# Substitutions in a nanobody against a Prolixibacteraceae cofactor biosynthesis domain

The target was a dinitrogenase iron-molybdenum cofactor biosynthesis domain-containing protein from Prolixibacteraceae, or possibly one domain of it.

Target sequence: MRIAVTTSNGEKVDQHFGKATSFNIYDVEDGALKMVDLRQVESYCECEDGEPVEPNHKFKQDRFSKVKETIKDCEKLYTLQIGDVPKEKLEIVGIAVQECKCAIDKIPNCKGECK

Starting nanobody (VHH): EVQLVESGGGVVQPGGSLRLSCAASGFTSDDNFDYWYRQAAGIERELIAYITVLDSTYYVDSVKGRFTISRDNSENTMYLQMNSLRAEDTGLYYCARGDAAVYTGGFVSEGHAHWGQGTLVTVSS

Predicted starting complex, target first:
């Protein structure tokens, strides 16, 4: 199982989908995480550093397509927060989405919870 | 014993090329990220390039298009091809191996990496 995580430090799921400029990519095997890739991406949101993501941020098909292509081999995305439209579009193409604040090393042992 | 040994540094004129090598030994897994860092006098080491387990590559903007990282797992060796060298590329070049580096907000996270001793690159006329 391959997953994508938005993280600033490789320790916690701590970045909003719209602001992430990279994805940590892990293979999950036998309850263990192995980091296999670190993919750079132009952020989905054109927000300045430190700005909150606007609630009605306009969907940008071109930026979404770049992000989707970057993680298309992943079965699941773990992110701090994601807007409804990009979340729905990811799920339509077969990428499950989970919002969470958890430590990344807890992901393989999460029995249906990631808080 | 885990060891990384850099070689290929030297003195070169601006616009010249060098190829750095990093020989790895004593590692028990092929599932590593490999990195090149450099350190100019009086400043901290900076990440300049990495290659992941899946062979994805990353370059900082200052070297993008001029430097190419590669590796040959059958020889346990990583390379940095440096073209169009500039005076500001002068510094001590280190290879490193370990978990991921995450670059956010102008800071570099290295993870738990093994380091070589460095090879000196001097670009001067």

In the starting model, the binder's CDR1 and CDR2 loops lay along a target strand running from Lys34 to Gln40. Binder Asp31 formed a salt bridge with target Lys34, CDR2 hydrogen-bonded to target Val36 and Asp37, and CDR3 reached target Ser8.

All structures and binding effects here were computed, not measured. Numbering is sequential along each chain, not by an antibody scheme, and residues belong to the binder unless marked as the target's. Each design was made from the parent, the best design up to that point.

## Design 1: Phe107→Arg

Phe107 in CDR3 had no stable target contact. Predicted affinity after Phe107→Arg stood about level with that of the parent, which was kept. Arginine found no partner either.

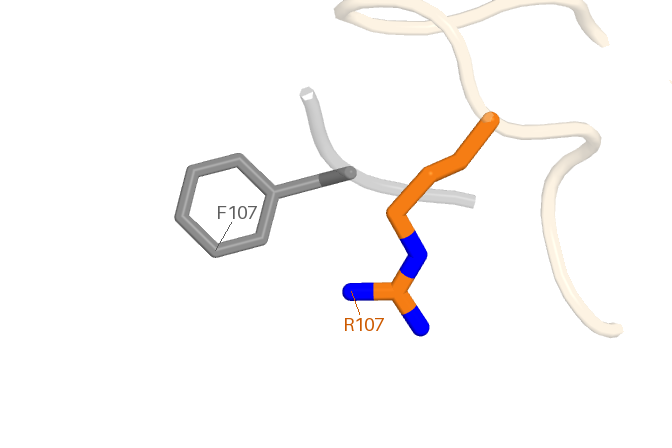
Phe107→Arg, with the old binder laid onto the new pose, the old side chain gray and the new orange; target residues, blue in close-ups, are too distant to appear. Here and below, any dashes link polar atoms that lie close in one sampled model; the text follows the consensus of the predictions, so the two can differ.

## Design 2: Asn32→Tyr

Asn32 in CDR1 also lacked a lasting contact. Under Asn32→Tyr, modelled affinity moved upward, and this design became the parent. Tyrosine did not engage the target, but the pose shifted: Ala100 gained a backbone hydrogen bond with target Met35, and Phe107 settled against target Leu38. The benefit was probably indirect.

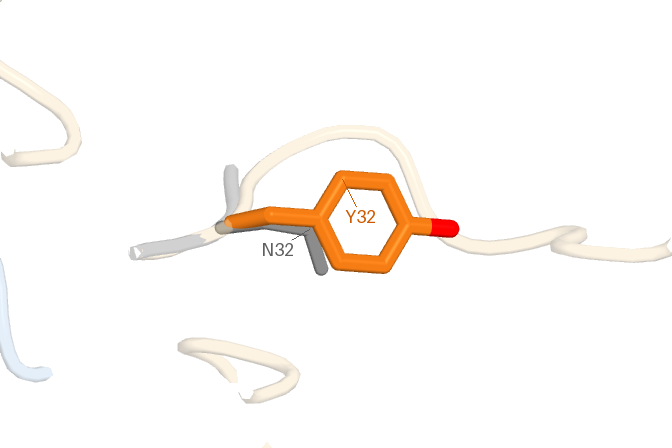
Asn32→Tyr, with no target residue near enough to draw.

## Design 3: Leu54→Tyr

Leu54 in CDR2 rested against target Val36 and Asp37, pairing its backbone with the former. For Leu54→Tyr, the model expected binding to fall sharply. No reliable pose emerged; the larger ring may not have fitted beside the paired backbones.

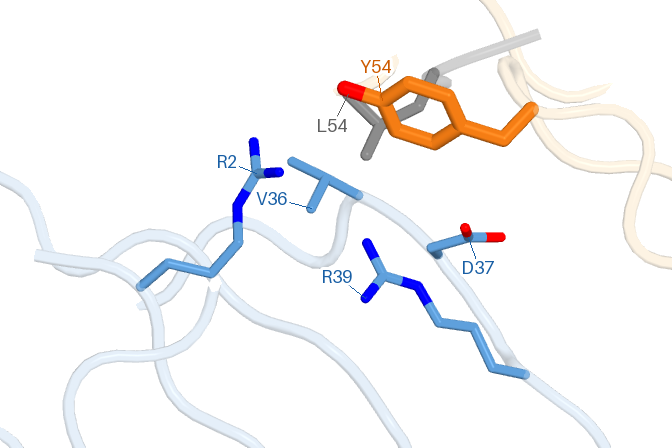
Leu54→Tyr beside target Arg2, Val36, Asp37 and Arg39.

## Design 4: Ser109→Thr/Ala113→Leu

Neither CDR3 residue consistently touched the target. Computed binding strength for the Ser109→Thr/Ala113→Leu variant seemed level with the parent's, and the pair was dropped. Thr109 only grazed target Asn9, while Leu113 stayed unengaged.

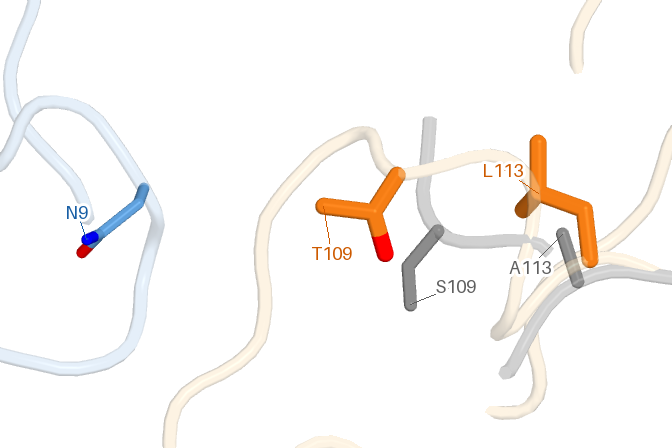
Ser109→Thr/Ala113→Leu with target Asn9.

## Design 5: Gly98→Gln/Val102→Gly

Gly98 and Val102 in CDR3 had no regular target partners. With Gly98→Gln/Val102→Gly, the binder was predicted to bind more tightly, and both substitutions were carried forward.

Gly102 formed a backbone-to-backbone hydrogen bond with target Leu33. Thr104 gained a bond from its backbone to target Asn24 and packed against target Ile104, although Tyr50 lost its bond to target Leu38 and Phe107 its packing there. Glycine allows backbone angles that valine resists, which may have let the loop meet the strand. Gln98 made no stable contact, but its contribution was not separated.

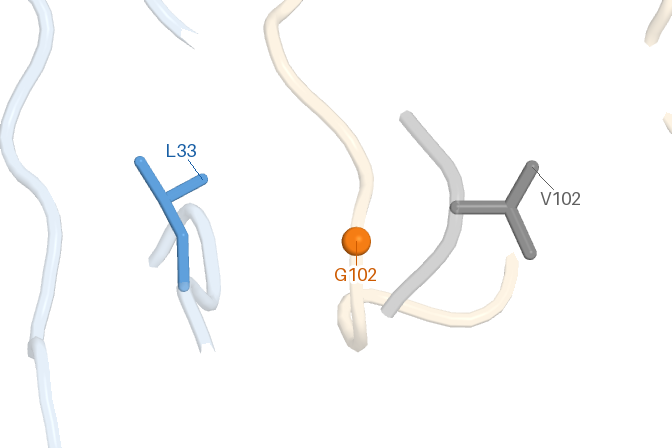
Val102→Gly with target Leu33.

## Design 6: Phe33→Tyr/Gly102→Val

Phe33 in CDR1 lay against target Met35 and Val36, and Gly102 bonded to target Leu33. Predicted affinity after Phe33→Tyr/Gly102→Val stood far below the parent's. The binder could not be placed with confidence. A hydroxyl at a largely nonpolar contact, the return of valine, or both could have been responsible.

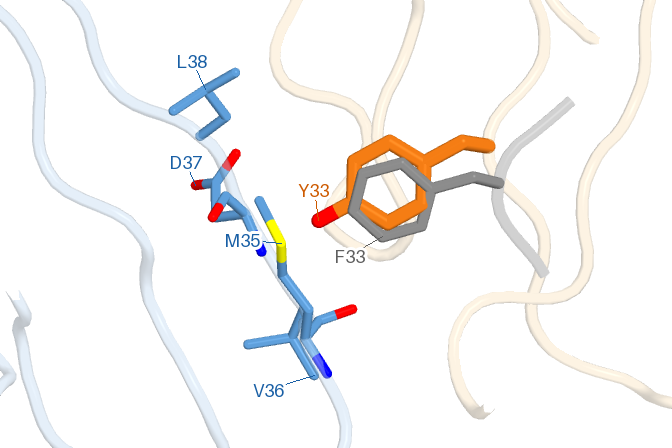
Phe33→Tyr beside target Met35, Val36, Asp37 and Leu38.

## Design 7: Val53→Leu

Val53 in CDR2 both touched target Val36 and paired with its backbone. Under Val53→Leu, computed affinity moved downward. Leucine added contact with target Lys34 but lost the backbone bond, and Ala100 and Gly102 lost theirs. The longer side chain may have pushed the binder off the strand's edge.

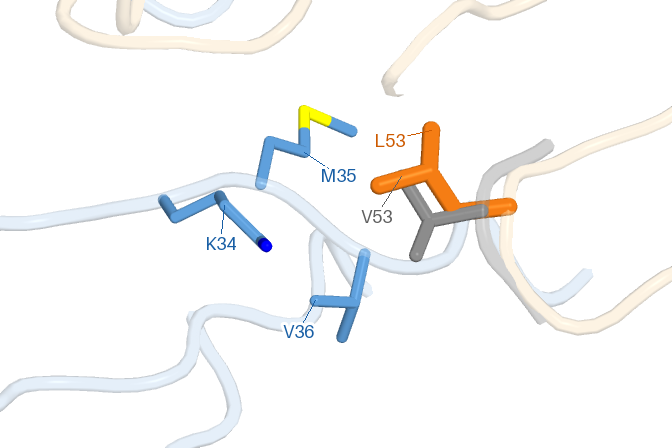
Val53→Leu beside target Lys34, Met35 and Val36.

## Design 8: Val53→Ile/Thr104→Phe

Val53 paired with target Val36. Thr104 in CDR3 bonded to target Gly10, Asn24 and Tyr26 and leaned on the target's helical Ile104 and Asp105. For Val53→Ile/Thr104→Phe, the model expected binding to fall.

Positions 53, 100 and 102 lost their backbone bonds. Phe104 kept its own to target Asn24 and Tyr26 and touched target Gly10 and Leu33, but gave up the helix contacts and, lacking a hydroxyl, the bond to target Gly10. Extra bulk at either site could have disturbed the fit.

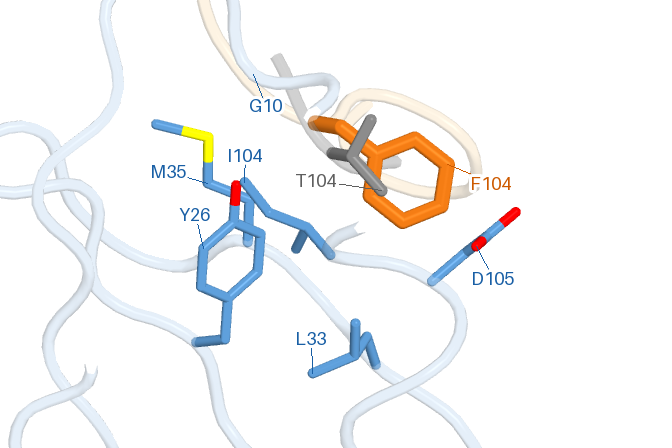
Thr104→Phe among target Gly10, Tyr26, Leu33, Ile104 and Asp105.

## Design 9: Thr52→Leu/Ala100→Asp

Thr52 in CDR2 hydrogen-bonded to target Asp37; Ala100 in CDR3 touched target Lys34 and paired with target Met35. Modelled binding strength for the Thr52→Leu/Ala100→Asp variant seemed far lower than the parent's. There was no dependable pose. Leucine removed a hydroxyl suited to the target's carboxylate, and aspartate may have been costly to bury, even near a lysine.

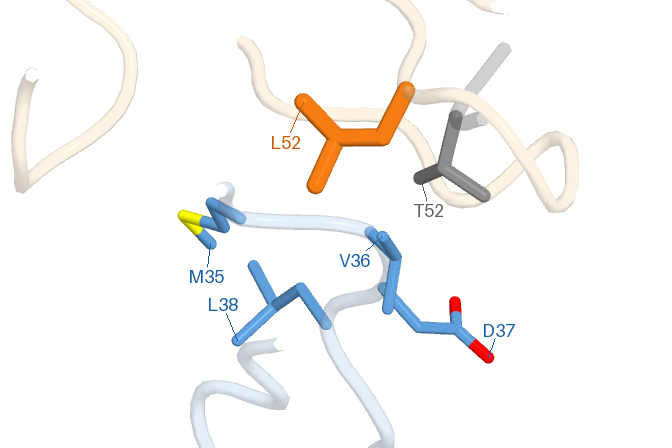
Thr52→Leu beside target Met35, Val36, Asp37 and Leu38.

## Design 10: Ser56→Arg/Ala100→Thr

Ser56 in CDR2 also bonded to target Asp37, while Ala100 sat at target Lys34 and Met35. With Ser56→Arg/Ala100→Thr, the binder was predicted to bind much less tightly.

Arg56 made a salt bridge with target Asp37 but approached the like charge of target Arg39. Thr100 still bonded to target Met35, though no longer backbone to backbone, and Gly102 lost its bond. Repulsion, disrupted pairing or both probably outweighed the salt bridge.

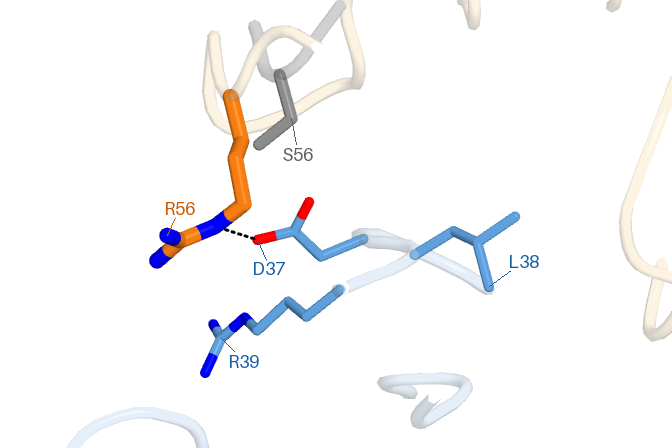
Ser56→Arg beside target Asp37, Leu38 and Arg39.

## Design 11: Phe107→Arg/Ser109→Thr

Phe107 now just brushed target Glu11, and Ser109 had no stable contact. Predicted affinity after Phe107→Arg/Ser109→Thr stood above the parent's, making this the new parent. Neither new residue engaged the target, so the contacts did not explain the gain. Both substitutions had appeared in neutral designs, suggesting that their effect depended on each other or on the intervening changes.

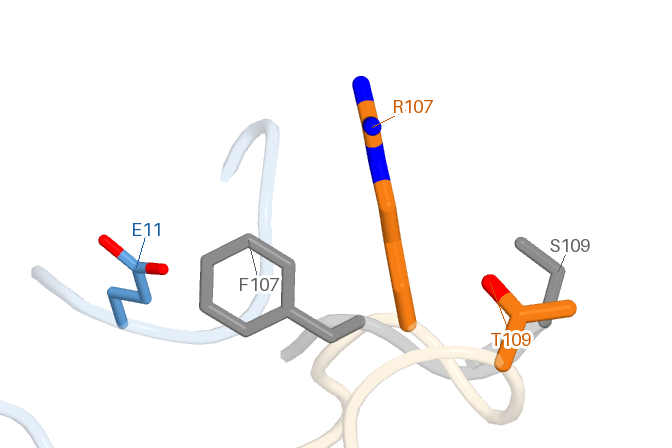
Phe107→Arg/Ser109→Thr with target Glu11.

## Design 12: Tyr103→Ile/Gly106→Pro

In CDR3, Tyr103 rested on target Met35, and Gly106 skimmed target Asn9 and Gly10. Under Tyr103→Ile/Gly106→Pro, modelled affinity hardly moved, and the parent was kept. Both new residues touched target Met35, with proline also reaching target Leu38. However, Phe33, Tyr50 and Tyr58 came away from target Asp37, Leu38 and Gln40, respectively, so gains and losses may have cancelled.

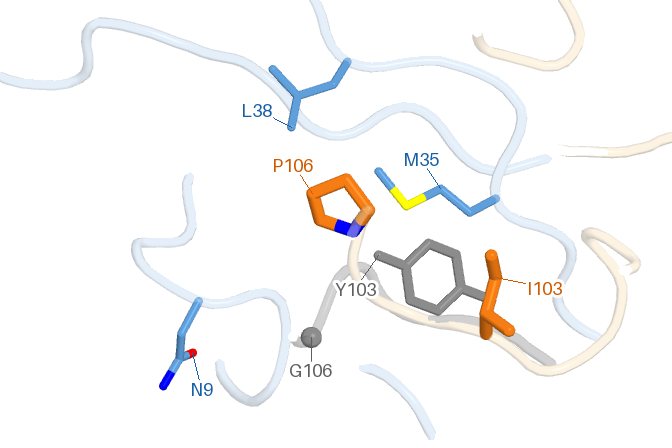
Tyr103→Ile/Gly106→Pro with target Asn9, Met35 and Leu38.

## Design 13: Thr104→Ser/Thr109→Gly

Thr104 linked the target's Gly10 loop, strand and helix, whereas Thr109 had no regular partner. For Thr104→Ser/Thr109→Gly, the model expected binding to fall steeply. Ser104 retained only target Tyr26 and Ile104, and the backbone bonds of Ala100 and Gly102 disappeared. Threonine's methyl group may have helped seat position 104, although Gly109 could also have loosened the loop.

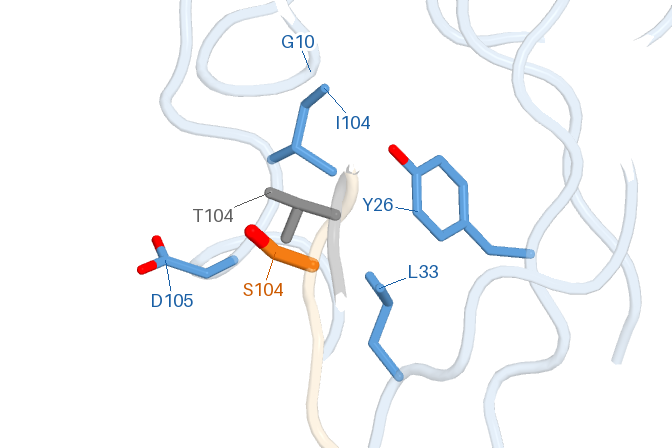
Thr104→Ser among target Gly10, Tyr26, Leu33, Ile104 and Asp105.

## Design 14: Tyr58→Val

Tyr58 in CDR2 lay against target Gln40. Computed binding strength for the Tyr58→Val variant seemed lower than the parent's. Valine was apparently too short to reach the target. Phe33, Tyr50 and Thr104 also lost contacts, and a new backbone bond between Tyr103 and target Met35 did not compensate.

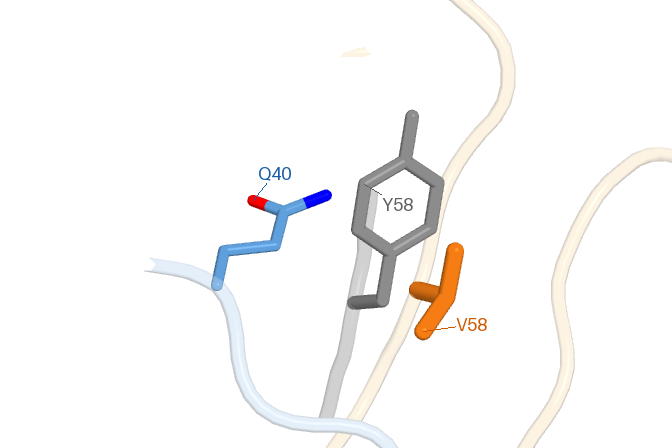
Tyr58→Val with target Gln40.

## Design 15: Ser56→Lys/Gly106→His

Ser56 bonded to target Asp37, and Gly106 lightly touched target Asn9 and Gly10. With Ser56→Lys/Gly106→His, the binder was predicted to bind far less tightly. No trustworthy pose resulted. Lysine may have been repelled by target Arg39, or histidine may have crowded the target loop.

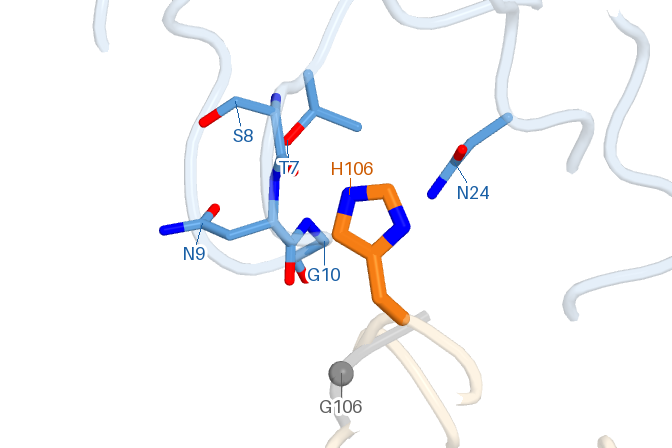
Gly106→His, with the variant laid onto the earlier design's pose, near target Ser8, Asn9, Gly10 and Asn24.

## Design 16: Thr52→Ser/Gly102→Leu

Thr52 bonded to target Asp37, and Gly102 to target Leu33. Predicted affinity after Thr52→Ser/Gly102→Leu stood far below the parent's. Serine kept its bond and added one to the backbone of target Val36. Leu102 lost contact, Ala100 lost its backbone bond, and Thr104 left target Ile104. This pattern pointed toward Leu102 without isolating it.

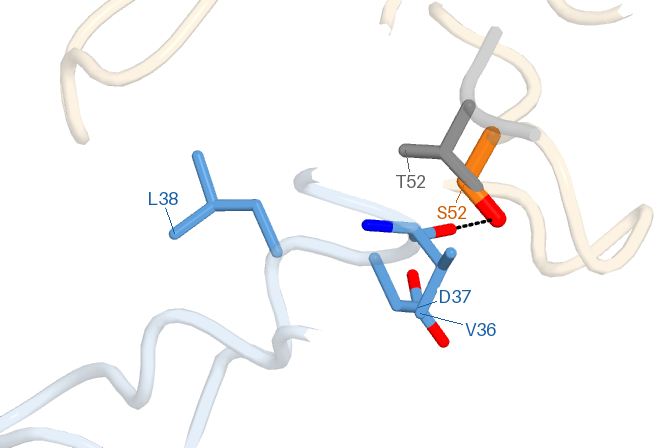
Thr52→Ser beside target Val36, Asp37 and Leu38.

## Design 17: Thr52→Lys

Thr52 sat against target Asp37 as well as bonding to it. Under Thr52→Lys, modelled affinity moved sharply downward. The pose was too uncertain to read. Despite its complementary charge, lysine was probably too long for a site suited to a short hydroxyl side chain.

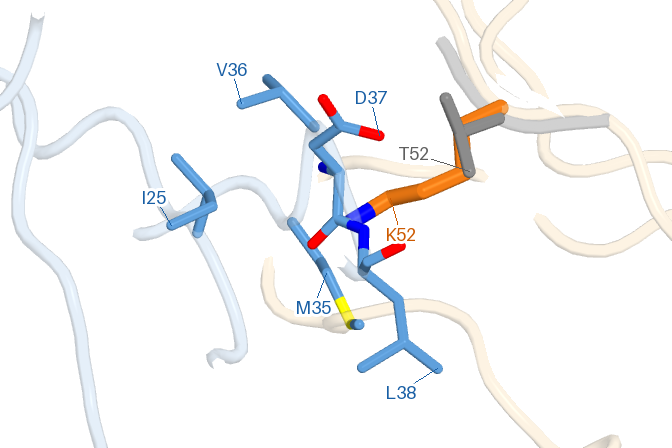
Thr52→Lys, with the variant laid onto the earlier design's pose, near target Ile25, Met35, Val36, Asp37 and Leu38.

## Design 18: Leu54→Ile/Gly102→Ala

Leu54 and Gly102 paired with the backbones of target Val36 and Leu33, respectively. For Leu54→Ile/Gly102→Ala, the model expected binding to fall greatly. Ile54 preserved the packing, but both backbone bonds vanished, and Thr104 left target Ile104. New bonds from Tyr50 and Tyr58 did not offset this. Branching near the backbone at 54, or even a methyl at 102, may have hindered pairing.

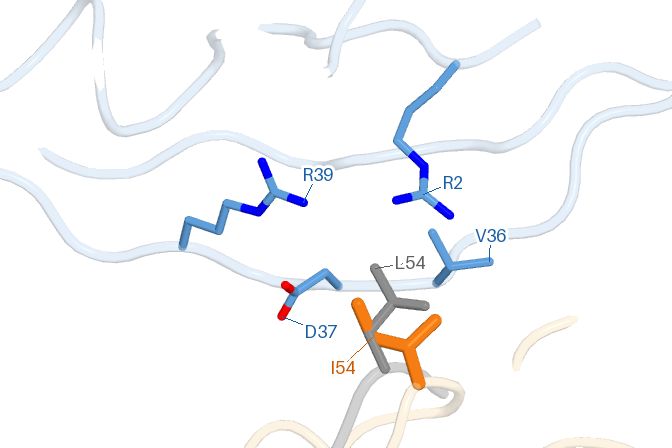
Leu54→Ile beside target Arg2, Val36, Asp37 and Arg39.

## Design 19: Gly106→Tyr

Gly106 made only glancing contact with target Asn9 and Gly10. Computed binding strength for the Gly106→Tyr variant seemed far lower than the parent's. Tyrosine lay on target Met35 and Leu38, while Phe33, Tyr50 and Tyr58 lost packing. The neutral proline design had made the same trade, so contacts alone did not explain the drop; the ring's bulk may have mattered.

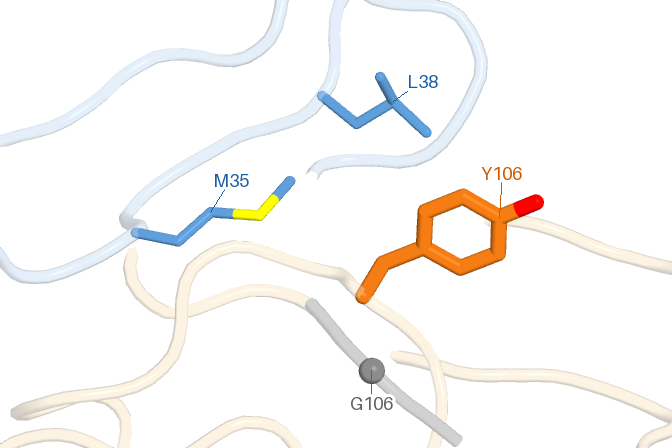
Gly106→Tyr, with the old binder laid onto the new pose, beside target Met35 and Leu38.

## The resulting binder

Design 11 was the best overall, carrying Asn32→Tyr/Gly98→Gln/Val102→Gly/Phe107→Arg/Ser109→Thr.

Final sequence: EVQLVESGGGVVQPGGSLRLSCAASGFTSDDYFDYWYRQAAGIERELIAYITVLDSTYYVDSVKGRFTISRDNSENTMYLQMNSLRAEDTGLYYCARQDAAGYTGGRVTEGHAHWGQGTLVTVSS

Its predicted binding was far stronger than the starting nanobody's, with moderate confidence in the modelled interface. Among the substituted residues, only Gly102 held a stable target contact.

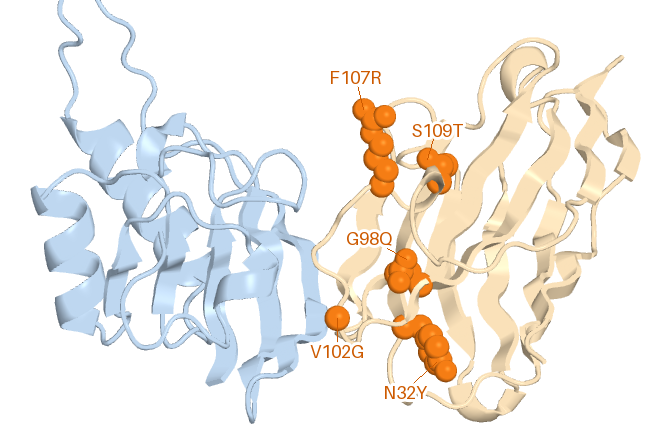
The final complex, with the target pale blue, the binder pale orange and side chains that differ from the start as orange spheres.

## What this target wants from a binder

The predictions favored backbone pairing along the target strand: Val53 and Leu54 with target Val36, Ala100 with target Met35, and Gly102 with target Leu33. They favored keeping those exact residues, since even conservative replacements appeared only in designs with weaker predicted binding, though often alongside a second substitution.

Around this core, they favored short hydroxyl side chains at 52 and 56 for target Asp37, threonine at 104 between the target's loop and helix, and the aromatic rings of Phe33 and Tyr58. Asp31 at target Lys34 and Tyr50 at target Leu38 were never varied. Position 103 could cover target Met35 with tyrosine or, alongside Pro106, isoleucine.

The predictions disfavored long cationic side chains near target Asp37, added bulk at the paired positions, and aromatic rings at 106. New side-chain contacts did not make up for lost backbone pairing.